The target is the bacterial UPF0235 protein SUTH_00263.

Target sequence: MTWLTADDQGVTLRLHIQPGAKKTEAVGLHGEALKIRLAAPPVDGKANACLIAFLADRLGVARAAVSLVSGESSRAKRVRVCGVDRTSVAGAFPIHH

Starting nanobody, numbered sequentially along the chain: QWQLVESGGGLVQAGGSLRLSCTASGFTVSSNKMGWYRQTAGNEREWVAWINSRGRTGYADSVKGRFTISRDNAKNTVYLQMNSLKPEDTAVYYCAAYVPLRGSGTFKTYWGQGTPVTVSS

Predicted structure:
């Protein structure tokens, strides 16, 4: 899967972000990225904070373990999560059809 | 040295309950994030629940309101109480521990051998 890369310190996620949604949820793939809808306005600080909180809660890590690597002002984002591995992250965002 | 042993799986009718246990040795469950996953044949492991060192919990949408993760620090054991079981809960259930590796900033996930649960209709 191309949205999830892992090493011995954590994972890096390729995400496509859709702000302004009614509910924050992962909704499958957008190209090679994991698509996430955010219940937050499309204001960078608010949308990015919502994304970090969602990922930390879903993966059971502190917010400090989640950092935005690129795409601060873009829908296409790369996010780093420390202290998790590929299997645990893949299991938290299953792609079912 | 680091070991997780699951127990409590079995055959149960739909609507029934089971309590899974995961006993740790070589580390303390209260100091680490612990999780439950499940796997059906031909599929990836699916996250079910986590409990962190502060006692906060998280649940997959498919099990919210029916499953409860907890721990007993004196027994170094994590539990998954499964109520209102459905045939789609049939899987092998795995306990996981998320353990930081000293001096490197890395983590390793430790897995148990799994305990099978079958829910018949």
């Amino acid at each position: 899967m191309t949205w999830l890369t892992a090493d011995d310190q954590g994972v890096t996620l390729r995400l496509h972000i859709q702000p302004g949604a009614k509910k924050t949820e992962a909704v499958g793939l957008h190209g090679e990225a994991l698509k996430i809808r955010l219940a937050a306005p499309p204001v960078d600080g608010k949308a990015n904070a919502c994304l970090i909180a969602f990922l930390a809660d879903r993966l059971g890590v502190a917010r400090a373990a989640v950092s935005l690597v690129s795409g601060e002002s873009s829908r296409a984002k790369r996010v780093r999560v420390c202290g998790v591995d590929r299997t645990s992250v893949a299991g938290a965002f299953p792609i079912h059809h | 040295q680091w070991q997780l042993v699951e127990s409590g799986g079995g055959l149960v009718q739909a609507g029934g309950s089971l309590r899974l246990s995961c006993t740790a040795s070589g580390f303390t469950v209260s100091s680490n994030k612990m999780g439950w996953y499940r796997q059906t044949a031909g599929n990836e492991r699916e996250w079910v629940a986590w409990i962190n060192s502060r006692g906060r919990t998280g649940y997959a949408d498919s099990v919210k309101g029916r499953f409860t993760i907890s721990r007993d620090n004196a027994k170094n054991t994590v539990y998954l109480q499964m109520n209102s079981l459905k045939p789609e809960d049939t899987a092998v259930y795995y306990c996981a521990a998320y353990v930081p590796l000293r001096g490197s900033g890395t983590f390793k996930t430790y897995w148990g051998q799994g305990t099978p649960v079958t829910v018949s209709s």

All structures and judgments of binding described here come from computation rather than experiment.

The first variant, W50K, replaces a tryptophan in the nanobody's CDR2 with lysine. The starting design has no reliably modelled position on the target, so its contacts cannot be assigned. The mutation is predicted to diminish binding, and the start remains the working design. The variant cannot be placed reliably either, and the loss of a broad aromatic surface is only a possible explanation.

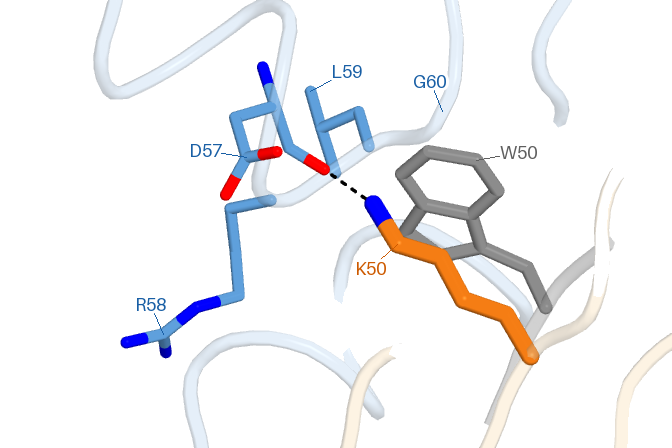
W50K is shown with the old side chain in gray, the new one in orange and target residues D57, R58, L59 and G60 in blue. In every panel, a dashed line is a polar contact in that particular model; only those that persist from model to model count as bonds in the text.

T106E puts a glutamate into CDR3 in place of a threonine whose partners are likewise unknown. Predicted affinity is lower. The complex stays uncertain, leaving no way to tell whether the added charge or the added length is responsible.

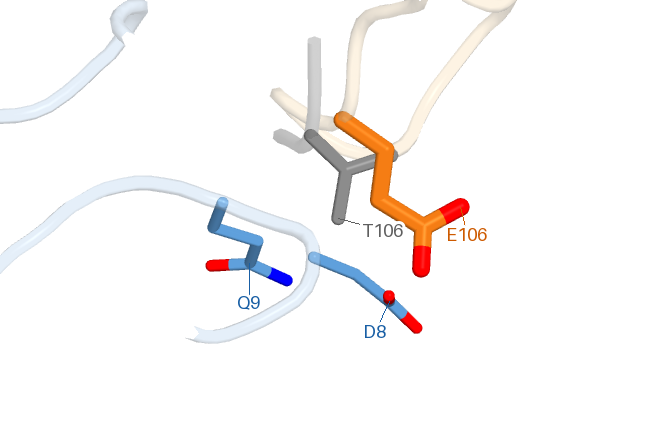
T106E is shown with target residues D8 and Q9.

L101R/F107T exchanges two hydrophobic CDR3 residues, neither with assignable contacts, for a charged and a small polar one. The pair is computed to be unfavorable. No dependable binding mode emerges, and although lost nonpolar surface could matter, the two effects cannot be separated.

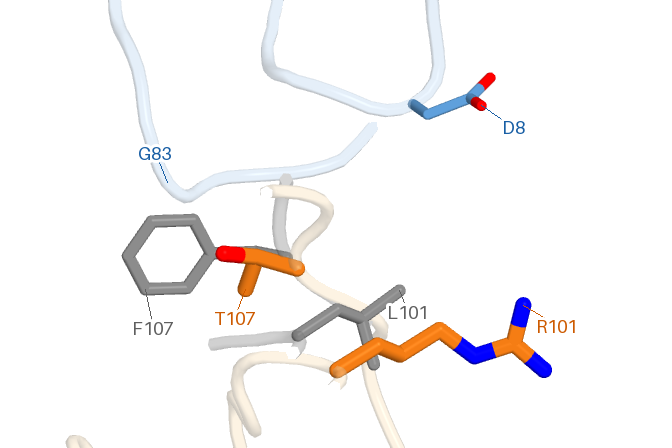
L101R/F107T is shown with target residues D8 and G83.

W50V returns to the CDR2 tryptophan, still without known partners, and substitutes a small branched side chain. This is predicted to diminish binding, and the placement remains doubtful. Since both lysine and valine fall short of tryptophan, the position may need a large ring more than hydrophobicity alone.

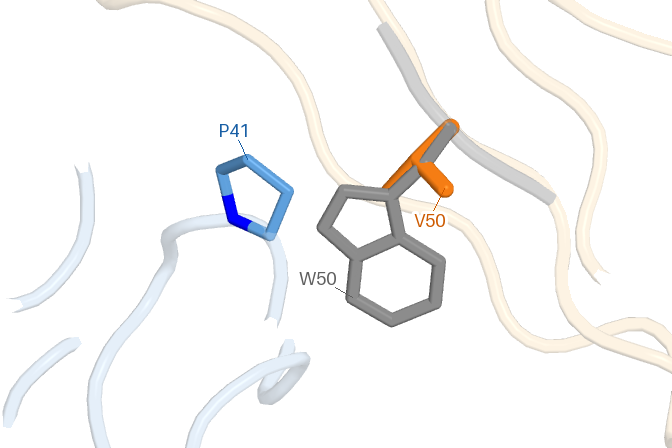
W50V is shown with target residue P41, the old binder laid onto the new pose.

T106K/F107S places lysine and serine at adjacent CDR3 positions whose contacts are unresolved. Predicted affinity falls below that of the start, which is retained. The model offers no trustworthy contacts to explain this, though the variant shares with L101R/F107T the removal of the aromatic ring at 107.

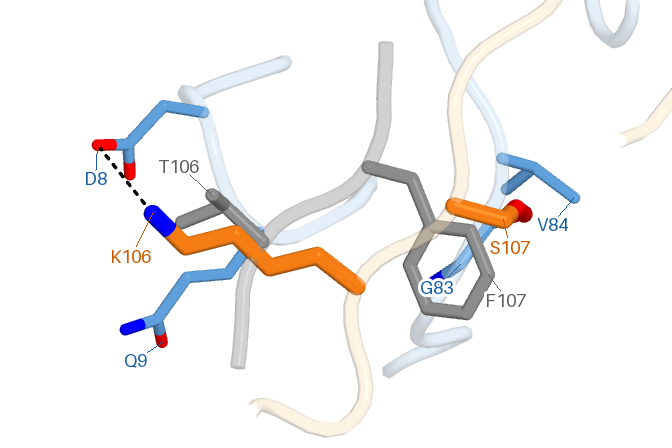
T106K/F107S is shown with target residues D8, Q9, G83 and V84.

Y98F removes the hydroxyl from a CDR3 tyrosine with no established partner. The mutation is predicted to boost binding and enters the working design. The nanobody now adopts a credible pose, with its F98 resting against target S88. A hydroxyl is costly to bury without a hydrogen-bond partner, which may be why the plain ring is preferred.

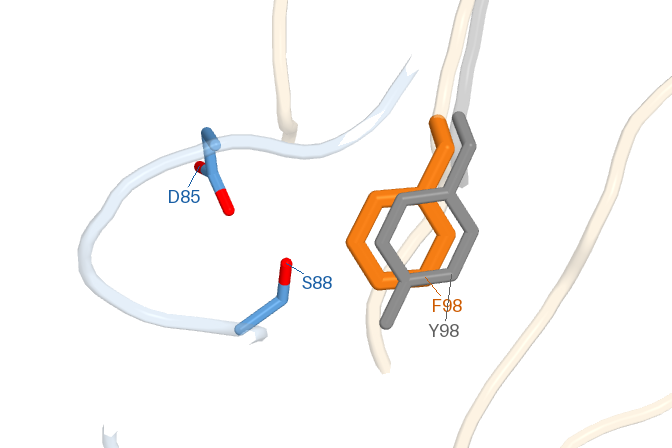
Y98F is shown with target residues D85 and S88.

F98S/F107W alters both the phenylalanine resting on target S88 and another that lies along target loop residues G83, V84 and D85. The combination is computed to be favorable and becomes the working design. The nanobody shifts on the target: its S98 only grazes G83, while its W107 packs against C82 and G83 and forms a backbone hydrogen bond to Q9.

The framework changes partners too. Binder Y37 leaves target S88 to pack and hydrogen-bond with D85, and binder E44 gains a salt bridge to target R86. Binder W47 gives up its packing on target R58 and its main-chain hydrogen bond with G91. The larger indole may encourage this arrangement, but this comparison alone cannot credit either mutation.

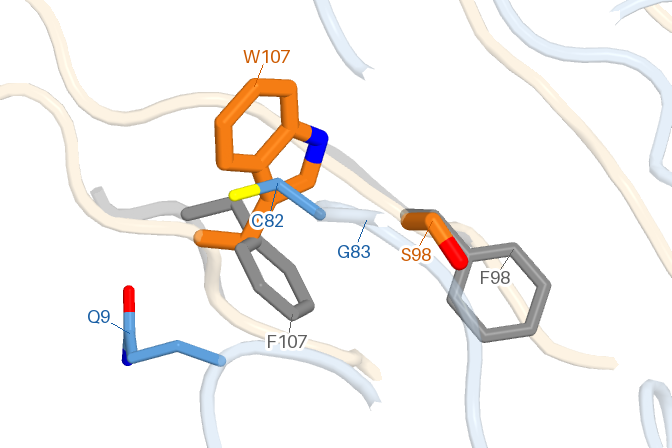
F98S/F107W is shown with target residues Q9, C82 and G83, the old binder laid onto the new pose.

S98F puts phenylalanine back in place of the serine that grazes target G83. Predicted affinity is higher, and the mutation is carried forward. F98 also makes only marginal contact with G83, so the contacts do not explain the gain; the ring might instead support the conformation of CDR3. The working design now differs from the Y98F variant only by F107W, which isolates the tryptophan as a predicted improvement over phenylalanine.

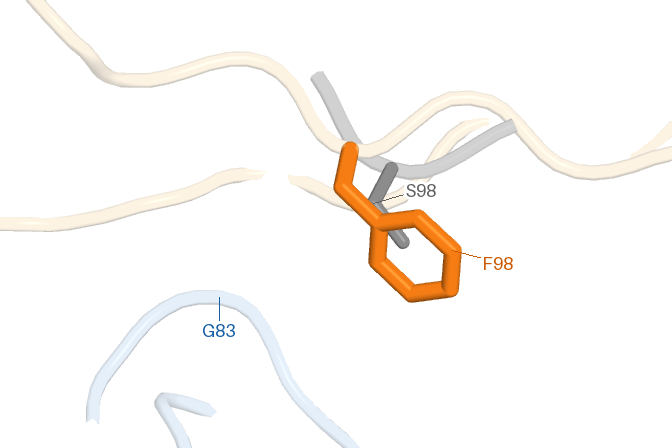
S98F is shown with target residue G83.

N52Q/R56N lengthens a CDR2 asparagine that brushes target G60 and replaces the arginine that forms a salt bridge with D57, on a target helix. The pair is predicted to diminish binding sharply. The variant has no reliable docking arrangement. Asparagine lacks the charge and reach of arginine, making the lost salt bridge a plausible cause, although N52Q may contribute.

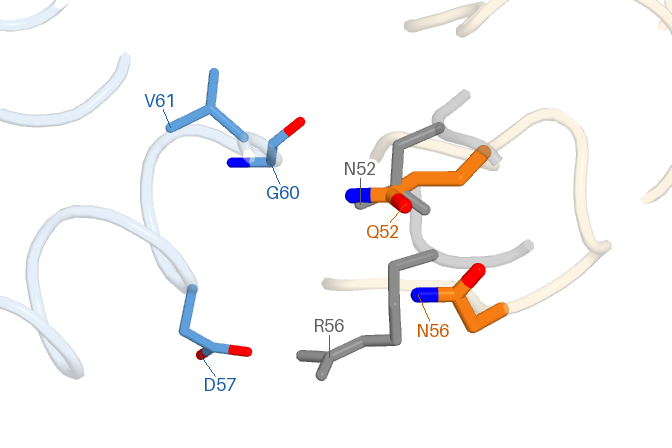
N52Q/R56N is shown with target residues D57, G60 and V61.

K33W changes the CDR1 lysine that donates a hydrogen bond to the backbone of target L59 and lies against G60. Predicted affinity is much lower, and the complex can no longer be modelled with confidence. A slender, flexible lysine can bring its amine to a backbone carbonyl in a way that a bulky, rigid indole probably cannot reproduce.

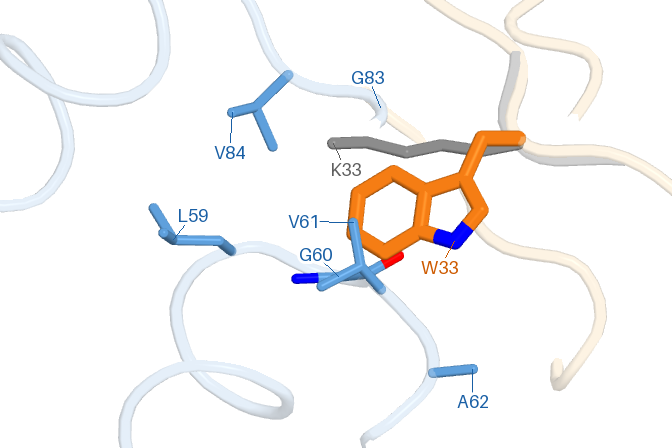
K33W is laid onto the earlier design's pose, with target residues including L59, G60 and V61.

S104T/W107V modifies a CDR3 serine with no consistent partner, along with the tryptophan that lies against target A65, C82 and G83 and makes a backbone hydrogen bond to Q9. The combination is predicted to diminish binding greatly, and its placement becomes uncertain. Valine is probably too small to span the surface covered by the indole, though an effect of S104T cannot be excluded.

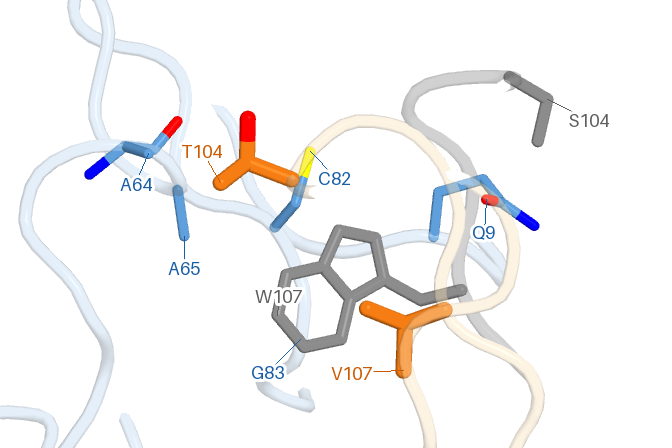
S104T/W107V is laid onto the earlier design's pose, with target residues including Q9, A65, C82 and G83.

K33E gives the CDR1 lysine, the partner of target L59 and G60, an acidic replacement. This is computed to be strongly unfavorable, again leaving no dependable pose. Glutamate is flexible, but its carboxylate cannot donate a hydrogen bond to a carbonyl. Together with K33W, this suggests that the site needs a positively charged donor on a long, narrow side chain.

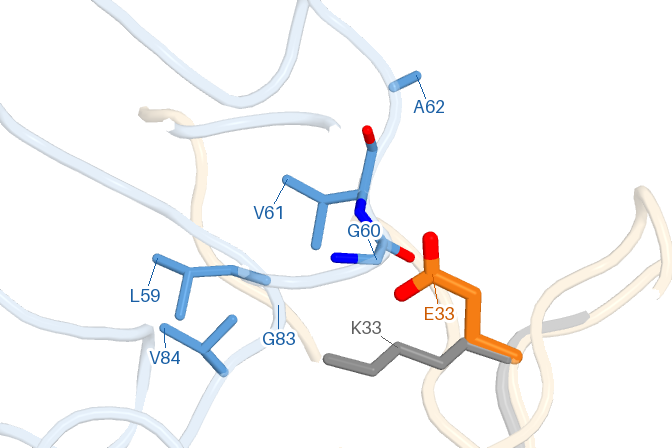
K33E is laid onto the earlier design's pose, with target residues including L59, G60 and V61.

R56W substitutes tryptophan for the arginine paired with target D57. Predicted affinity is far lower, and the variant has no well-defined position on the target. With binder N52 untouched, the loss belongs to position 56 alone. Neither tryptophan nor asparagine can form a salt bridge, which supports the inference that the positive charge matters here.

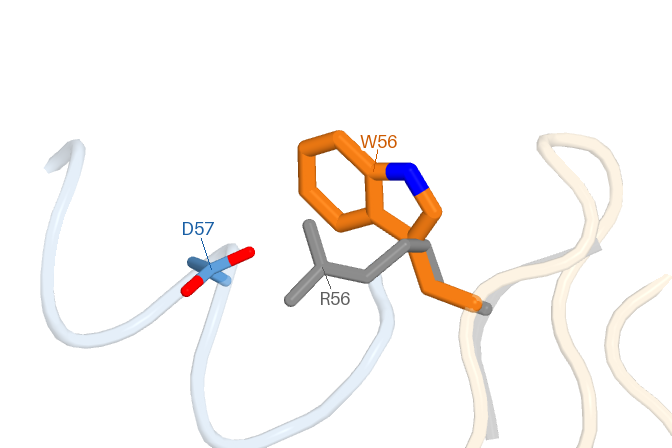
R56W is shown with target residue D57.

T106Q replaces the threonine resting against target Q9 with a longer, neutral amide. Predicted affinity is essentially unchanged, and the working design keeps its threonine. Binder Q106 maintains the contact with target Q9, while binder F98 settles more closely against target G83, without a net benefit. The position appears to accept either neutral polar side chain. The earlier result for T106E might therefore reflect charge more than length, although that mutation was made in a different background.

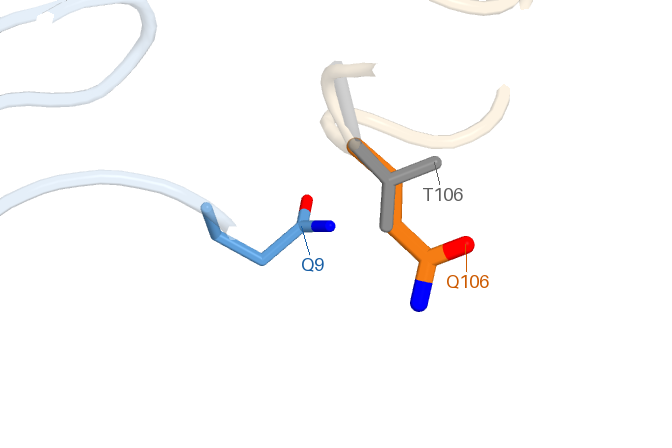
T106Q is shown with target residue Q9.

N52G/G105R removes the CDR2 side chain that brushes target G60 and installs arginine at a CDR3 glycine with no persistent target contact. The pair is computed to be strongly unfavorable. Binder G52 still skims target G60, and binder R105 only just reaches target Q9, so the contacts do not account for so large a loss. Adding a glycine to one loop and removing one from another could disturb the shape of either.

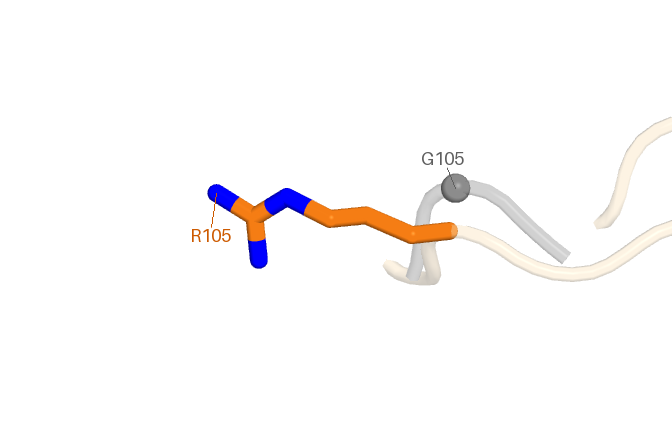
G105R is shown with no target residue near enough to be drawn.

T106S/W107H changes the threonine beside target Q9 and the tryptophan that contacts Q9, A65, C82 and G83. Predicted affinity is much lower, and no credible pose remains. Histidine is aromatic, but smaller and more polar than tryptophan, and probably covers this patch less well. That reading agrees with the other variants at 107, although T106S may share responsibility.

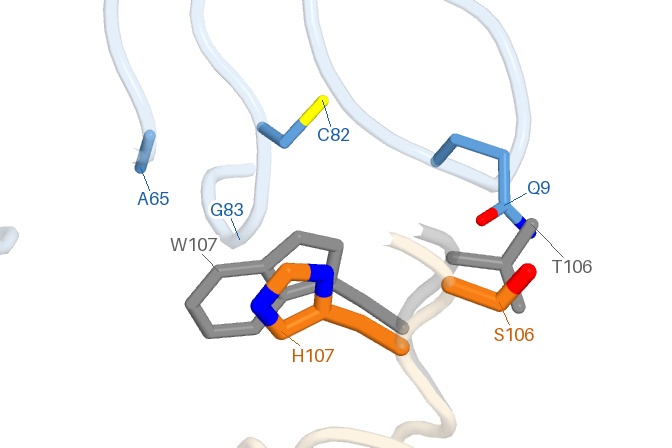
T106S/W107H is laid onto the earlier design's pose, with target residues Q9, A65, C82 and G83.

The best design in the series is the starting nanobody carrying Y98F/F107W. Its predicted affinity is far higher than that of the start, and its interface is modelled with moderate confidence.

Final sequence: QWQLVESGGGLVQAGGSLRLSCTASGFTVSSNKMGWYRQTAGNEREWVAWINSRGRTGYADSVKGRFTISRDNAKNTVYLQMNSLKPEDTAVYYCAAFVPLRGSGTWKTYWGQGTPVTVSS

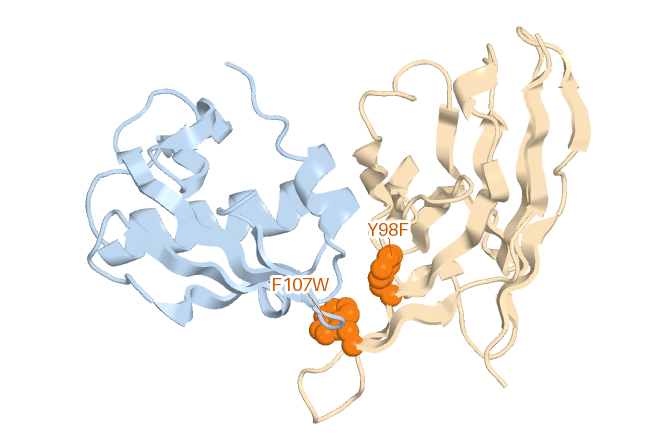
The final complex is shown with the target in pale blue, the binder in pale orange and the side chains introduced by Y98F/F107W as orange spheres.

Against this target, the predictions favor a large aromatic side chain at binder position 107, where tryptophan covers target A65, C82 and G83. They also favor lysine at 33, donating a hydrogen bond to the backbone of target L59, and arginine at 56, pairing with target D57. Phenylalanine is preferred to tyrosine or serine at 98 despite little direct contact, while 106 accepts threonine or glutamine against target Q9. Binder W50 rests on target L59 and G60, and was preferred to lysine and valine in the starting background.

The framework completes the modelled interface, with binder Y37 on target D85, binder E44 paired with target R86, and binder W47 against target T87, S88 and G91, although none of these positions was varied. The predictions argue against shrinking the aromatic residues at 50 and 107 or removing the positive charges at 33 and 56. They also suggest caution at 52, 101, 104 and 105, which were changed only in unfavorable pairs.